# Substitutions in a nanobody against the copper chaperone PCu(A)C

The target was the copper chaperone PCu(A)C from Betaproteobacteria: MKLLHTLLALGLAISGAAHAAGAHGHEDKPLHGGIVAEAKDLDYEFVARADRLQLYVRDHGKPVNPAGATAKVTLLAGGGSREVPLQPMADRLEAAGSFQVAAGTKAVAVVALAGKPPVSVRFVLK

The starting nanobody, numbered sequentially along its chain, was: QVQLVETGGGLVQPGGSLRLSCTASGFTFGALFDNWVRQAPGKGLEWLSSINGDGSMILYADSVKGRFTISRDNAKNTLYLQMNSLQPDDTAVYFCAKTIIEGFQLTMHYWGQGTQVTVSS

Here is the predicted structure of the unmutated complex.
Amino acid sequence: MKLLHTLLALGLAISGAAHAAGAHGHEDKPLHGGIVAEAKDLDYEFVARADRLQLYVRDHGKPVNPAGATAKVTLLAGGGSREVPLQPMADRLEAAGSFQVAAGTKAVAVVALAGKPPVSVRFVLK
Amino acid sequence: QVQLVETGGGLVQPGGSLRLSCTASGFTFGALFDNWVRQAPGKGLEWLSSINGDGSMILYADSVKGRFTISRDNAKNTLYLQMNSLQPDDTAVYFCAKTIIEGFQLTMHYWGQGTQVTVSS
Repeated sequence: MKLLHTLLALGLAISGAAHAAGAHGHEDKPLHGGIVAEAKDLDYEFVARADRLQLYVRDHGKPVNPAGATAKVTLLAGGGSREVPLQPMADRLEAAGSFQVAAGTKAVAVVALAGKPPVSVRFVLK
Repeated sequence: QVQLVETGGGLVQPGGSLRLSCTASGFTFGALFDNWVRQAPGKGLEWLSSINGDGSMILYADSVKGRFTISRDNAKNTLYLQMNSLQPDDTAVYFCAKTIIEGFQLTMHYWGQGTQVTVSS
């Protein structure tokens, strides 16, 4: 009786650590060095640089073709906001420009894939 | 209070055209998109089209692309849907709706009562 309870406690601790490690590695693996967020069963990766904003869309790990998509990103920085339209490229949506991308900057992307209603996705830059 | 009123529905023959209008009155905080949505008899809601405030995003469902045109007149606070090449499958109640951001979700929050469109010989 006592030995069985001790073995179960050790087993649960080991299993809990393995599950935490697996879940962490699965959900936070950016492919392009950005921030990943999920909306409506798709993964969105936002890459923000001082000269460029990029948005990648994946469906269960598979890239979604951005052709015909429309997106606009609102950056919230310095007590103000800036709206930036993104244009579809071969593998992403993108805008070139000059952007304030400090850590802690909040971004909201409104994205409409071709033939689909719009969705919103929130990001916090690191 | 925000009120949306659709007009322009009616009976039309196949191949015909109709123009729907949606006039908004009252105050709408945070409205991001104007939308047209329809409900055919015995069916769920079908999103058709959306337009944002400055017209920089104009969106269509595949089922209506090329036949329907969304537009707005900001001075008249009126949303339009020009429907061409109408077919019996377009028979439905047509609603306008305004989308807001609630938290971090887009929500069609304000709705009109709808206008009936019937396409029949």

Every gain, loss and tie described here, like every structure, was a computational estimate and not a measurement.

Round 1. Phe33→Trp, in the nanobody's CDR1, was far inferior by the score to the starting sequence, which remained the working design. Phe33 had rested against the target's Val110 and Pro118, whereas the variant could not be placed reliably. The larger indole may have been too bulky for this nonpolar patch.

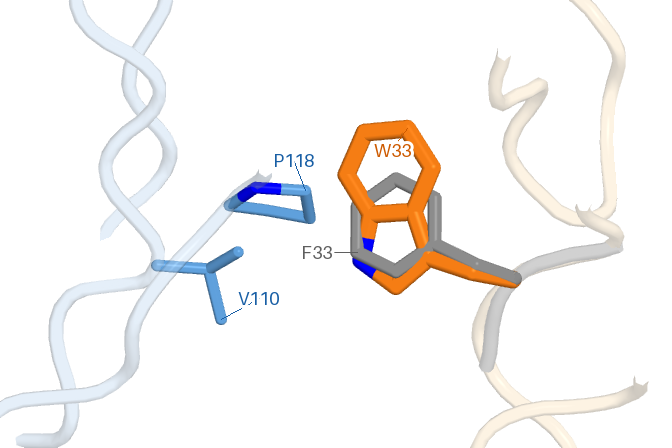
Phe33→Trp overlaid on the earlier pose near target Val110 and Pro118, with the old side chain gray, the new one orange and target residues blue. Here and below, any dashes link polar atoms that lie close in one sampled model; the text follows the consensus of the predictions, so the two can differ.

Round 2. Met57→Asn, in CDR2, also proved far inferior. Methionine had lain against target Thr70 and Val110, and no dependable pose emerged without it. A short, polar amide was probably a poor replacement for that flexible, hydrophobic chain.

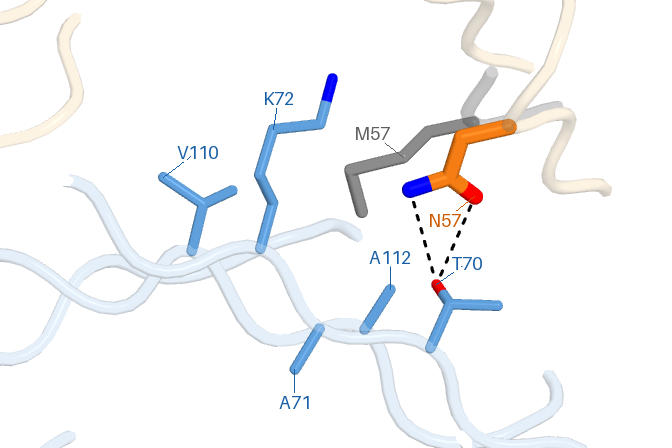
Met57→Asn with target Thr70, Ala71, Lys72, Val110 and Ala112.

Round 3. Together, Phe33→Leu, Ser56→Leu (CDR2) and Gln105→Ile (CDR3) scored far below the working design. Ser56 had hydrogen-bonded to target Lys72, which a leucine side chain cannot do, while Gln105 had only grazed target Ser120. With the Phe33 ring also gone and the new pose uncertain, no single substitution could be blamed.

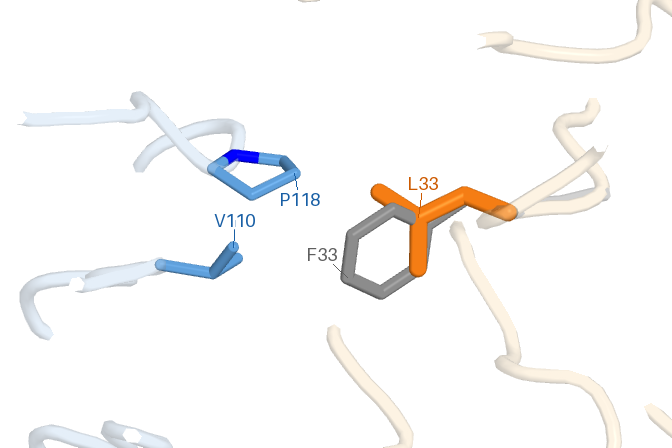
Phe33→Leu overlaid on the earlier pose, beside target Val110 and Pro118.

Round 4. Thr28→Asn, in CDR1, left the score essentially unchanged and was not kept. Neither residue made a lasting contact with the target, which probably explained the tie.

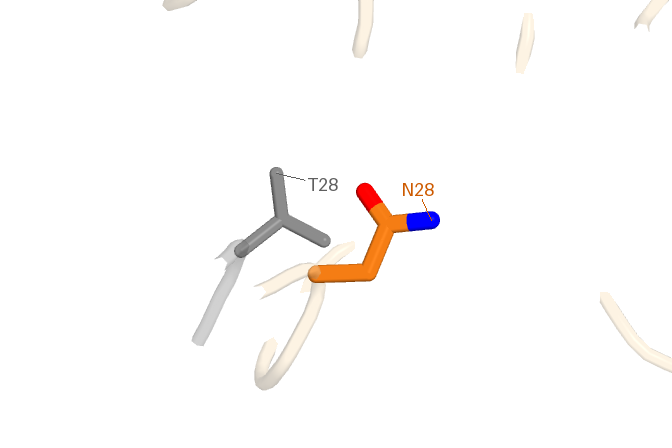
Thr28→Asn, with no target residue near enough to draw.

Round 5. Pairing Phe33→Trp with Phe104→Tyr (CDR3) gave a far inferior design. Phe104 had leaned on target Arg122 and hydrogen-bonded through its backbone to target Ser120, but the variant had no trustworthy pose. Trp33 alone had already caused a large drop, so little could be learned about the tyrosine.

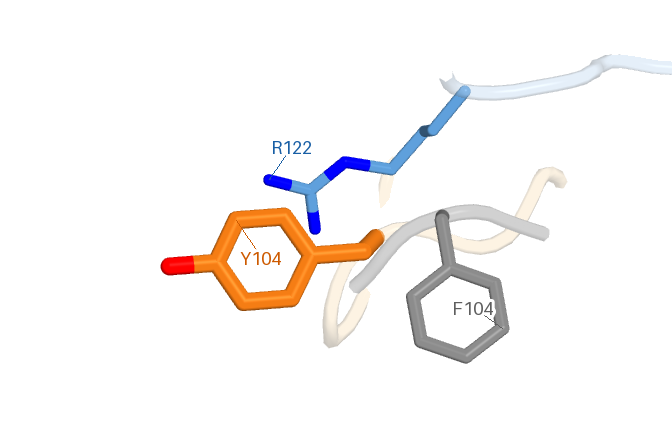
Phe104→Tyr overlaid on the earlier pose, beside target Arg122.

Round 6. With Ser56→Asp and Leu106→Phe (CDR3), the design was inferior by a wide margin. Leu106 had fitted against target Pro118, Val119 and Ser120, where a rigid ring may have been awkward. Aspartate could in principle have paired with Ser56's partner, target Lys72, but the modelled complex was too uncertain to show what either substitution did.

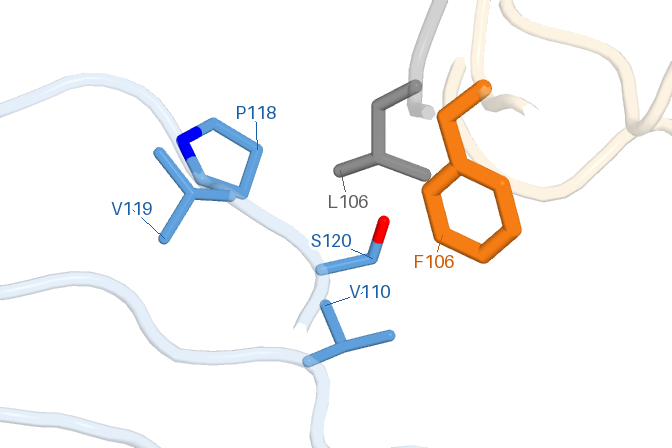
Leu106→Phe overlaid on the earlier pose, with target Val110, Pro118, Val119 and Ser120.

Round 7. Ser56→Thr scored about level with the working design and was not adopted. The pose shifted, yet threonine preserved the hydrogen bond to target Lys72, suggesting that either small hydroxyl side chain could serve.

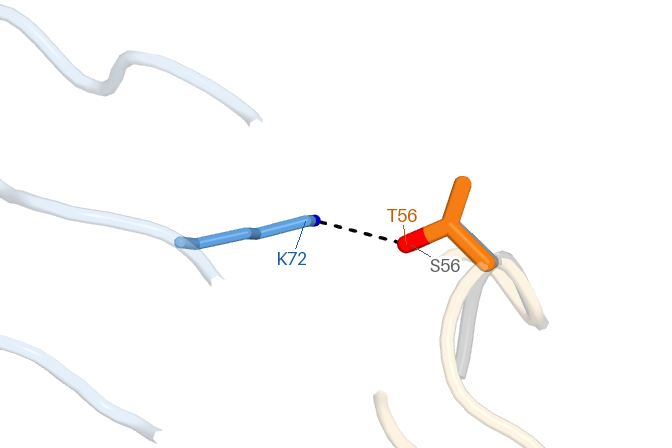
Ser56→Thr beside target Lys72.

Round 8. Leu32→Phe (CDR1) combined with Phe104→Val was inferior by the score. Leu32 had made no persistent target contact, whereas the Phe104 ring had lain against target Arg122. The variant's placement was unreliable, and the two effects could not be separated.

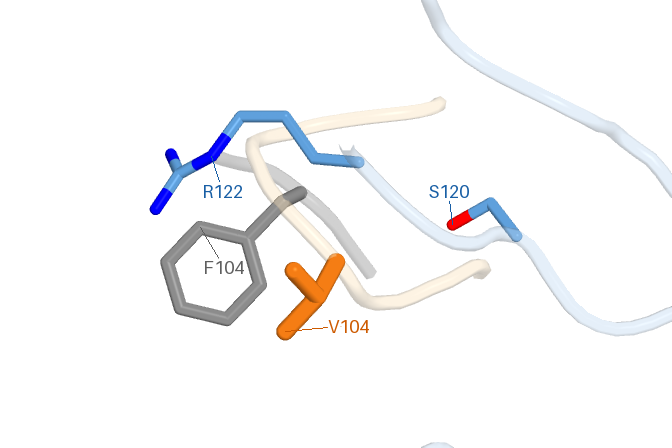
Phe104→Val with target Ser120 and Arg122.

Round 9. Phe33→Leu, Gly55→Ser (CDR2) and His109→Lys (CDR3) made a far inferior combination. Of the original residues, only Phe33 had steadily touched the target, and the variant found no convincing pose. Lost packing or altered loop shapes could have been responsible.

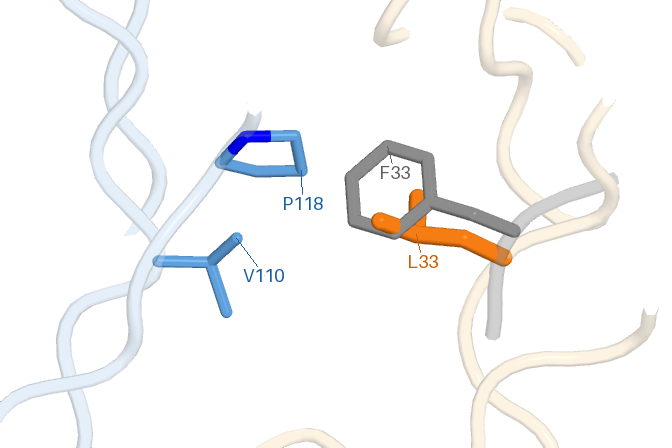
Phe33→Leu with target Val110 and Pro118.

Round 10. Leu32→Val with Asn52→Asp (CDR2) was superior by the score and became the working design. Asn52 had only brushed target Lys72, but Asp52 formed a salt bridge with it, while position 32 still lacked a steady contact. The pose shifted, bringing the nanobody's Asp54 near the like-charged target Glu83. The new charge pair was the likeliest source of the gain, although it was not tested alone.

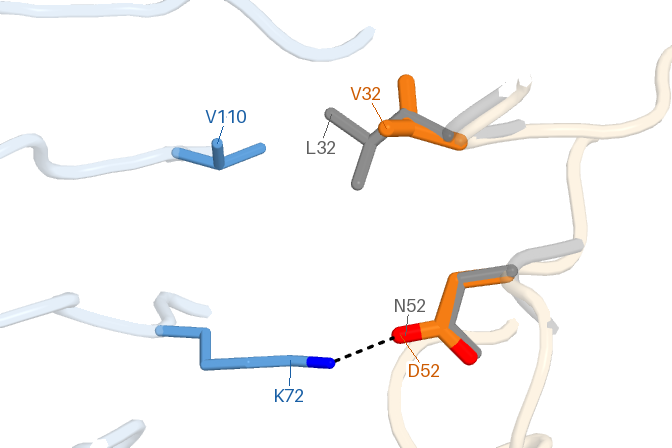
Asn52→Asp and Leu32→Val with target Lys72 and Val110.

Round 11. Phe104→Gly proved superior to the new working design and was carried forward. In place of phenylalanine's packing and backbone hydrogen bond, glycine made only glancing contact with target Ser120 and Arg122. The pose moved, and the nanobody's Asp54 lost its salt bridge to target Lys72. These losses did not explain the gain, though a more flexible CDR3 may have helped.

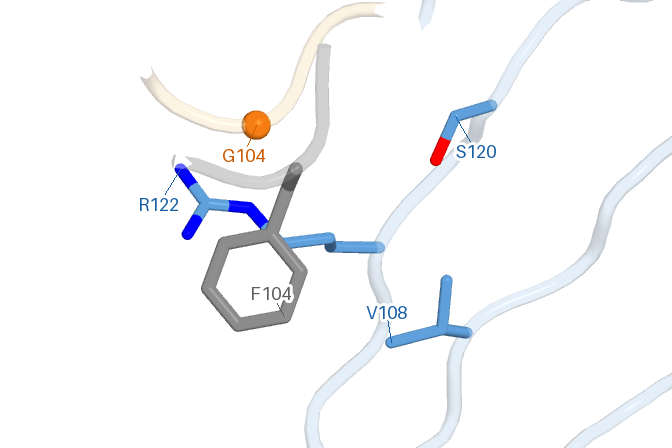
Phe104→Gly with target Val108, Ser120 and Arg122.

Round 12. Phe33→Leu plus Gly103→Asp (CDR3) came out inferior. Leu33 still reached target Pro118 but not Val110, and Asp103, like glycine, merely skimmed target Arg122. In the shifted pose, the nanobody's Trp47 met target Pro118, its Met57 met target Ala71, and its Asp54 regained the salt bridge. Leaving Val110 less covered may have outweighed these additions, but neither substitution was isolated.

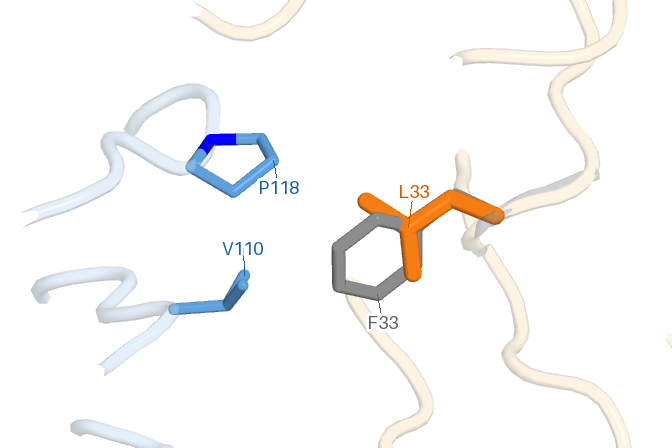
Phe33→Leu near target Val110 and Pro118, with the old binder overlaid on the new pose.

Round 13. The score placed Phe33→Tyr, Asp52→Glu and Ser56→Asn far below the working design, and no reliable pose was found. The substitutions had added a hydroxyl by the nonpolar patch and lengthened two partners of target Lys72. Any of these could have upset the fit, even with the charge conserved.

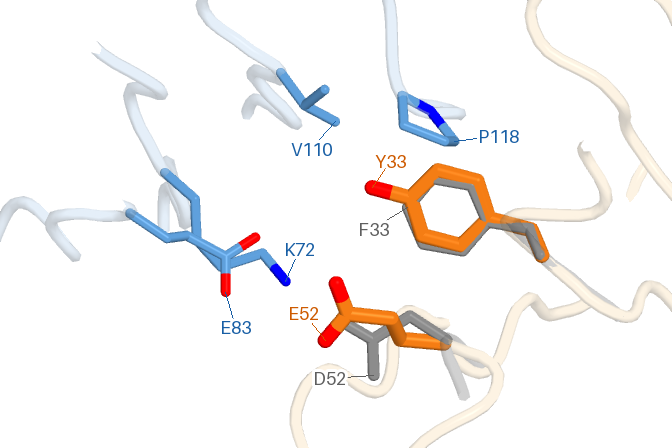
Phe33→Tyr and Asp52→Glu overlaid on the earlier pose, with target Lys72, Glu83, Val110 and Pro118.

Round 14. Gln105→Asp made no appreciable difference and was set aside. Glutamine had no steady contact in the working design, and aspartate only grazed target Ser120, as might be expected of a peripheral position.

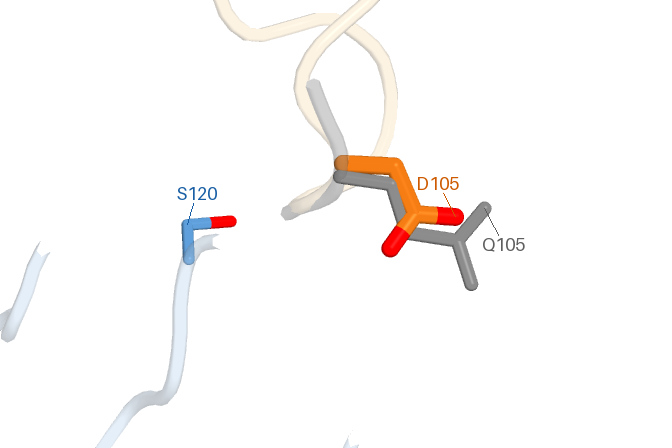
Gln105→Asp beside target Ser120.

Round 15. Asp52→Lys, Ser56→Thr and Met57→Leu were together far inferior by the score. All three original residues had contacted target Lys72, with Met57 also covering target Thr70 and Val110, and the variant could not be positioned with confidence. Because Thr56 had been tolerated earlier, the main suspect was the positive charge facing Lys72, though branched Leu57 may also have fitted poorly.

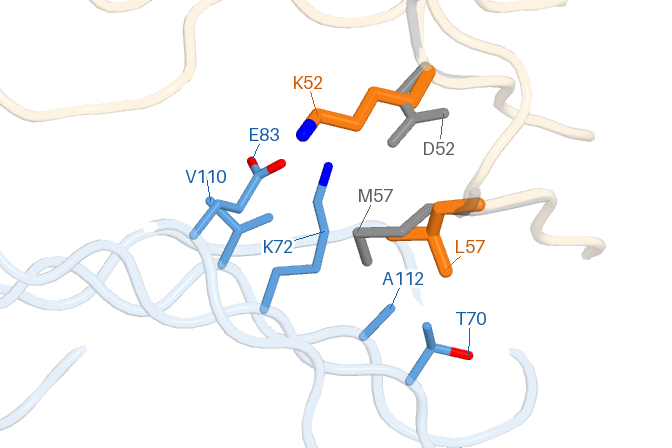
Met57→Leu and Asp52→Lys overlaid on the earlier pose, with target Thr70, Lys72, Glu83, Val110 and Ala112.

Round 16. Gly53→Arg (CDR2), Ile101→Leu (CDR3) and Gly103→Asp yielded a superior design, which became the working design. Arg53 made no steady contact, Leu101 newly brushed target Val108 and Ser120, and position 103 stayed at the fringe of target Arg122. The nanobody's Asp54 recovered its salt bridge to target Lys72. That may have helped, but it had also happened in round 12, so the cause remained unclear.

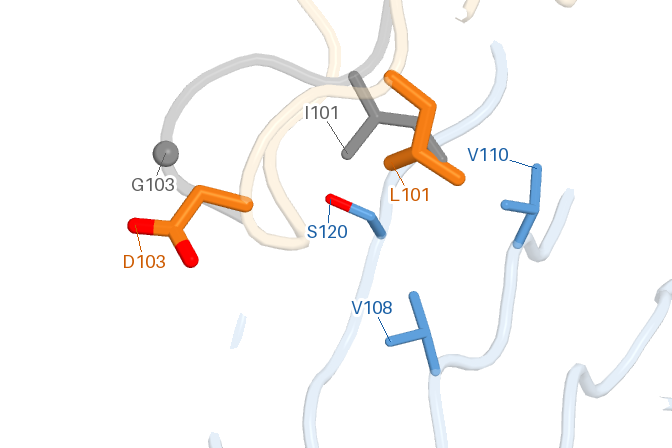
Gly103→Asp and Ile101→Leu with target Val108, Val110 and Ser120.

Round 17. Phe33→Leu, Ser56→Thr and Thr99→Ser (CDR3) roughly tied with the working design and were not retained. Leu33 again kept target Pro118 and lost Val110, Thr56 held the hydrogen bond to target Lys72, and position 99 had no steady contact either way. The nanobody's Trp47, Leu59 and Leu101 gained packing against target Pro118, Thr70 and Val110 respectively, while its Leu106 stopped packing against target Ser120. Leu101 may thus have made up for the smaller residue at 33.

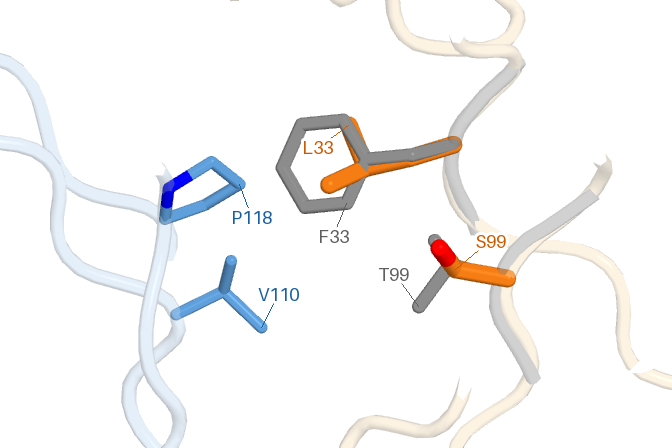
Phe33→Leu and Thr99→Ser with target Val110 and Pro118.

The best design overall came from round 16 and carried Leu32→Val, Asn52→Asp, Gly53→Arg, Ile101→Leu, Gly103→Asp and Phe104→Gly. It was far superior to the start by the score, and its interface was predicted with confidence.

Its sequence was: QVQLVETGGGLVQPGGSLRLSCTASGFTFGAVFDNWVRQAPGKGLEWLSSIDRDGSMILYADSVKGRFTISRDNAKNTLYLQMNSLQPDDTAVYFCAKTILEDGQLTMHYWGQGTQVTVSS

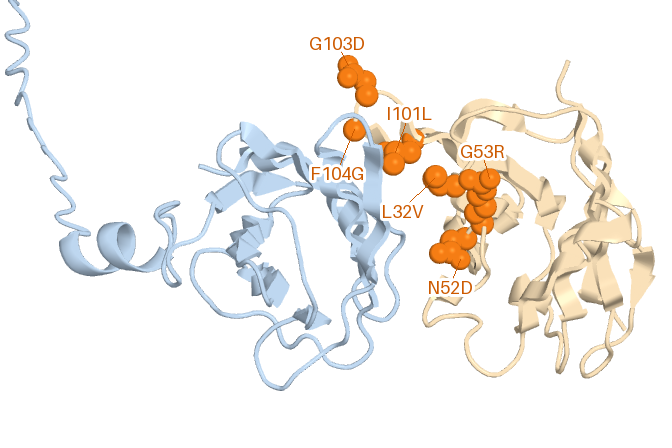
The final complex, with the target pale blue, the nanobody pale orange and side chains that differ from the start as orange spheres.

Against this target, the predictions favored a polar CDR2 cluster around target Lys72, with salt bridges from Asp52 and Asp54 and a hydrogen bond from serine or threonine at 56. Asp54's closeness to target Glu83 was tolerated. Alongside them, the long hydrophobic chain of Met57 lay over target Thr70 and Lys72.

The predictions also favored nonpolar cover for the neighboring strands and loop. The nanobody's Phe33 sat on target Val110 and Pro118, its framework Trp47 on Lys116 and Pro117, and its Leu59 on Ala112 and Pro118, although Trp47 and Leu59 were never varied. In CDR3, Leu106 lay along target Pro118, Val119 and Ser120. Glycine was preferred to phenylalanine at 104, and in the final model both Gly104 and Leu106 made backbone hydrogen bonds to target Ser120.

The clearest choices to avoid were tryptophan at nanobody position 33 and asparagine at 57. Lysine or glutamate at 52, tyrosine at 33, phenylalanine at 106 and residues without a hydroxyl at 56 were also suspect, but were tried only in combinations. Leucine at 33 held level only in a design where Leu101 covered target Val110.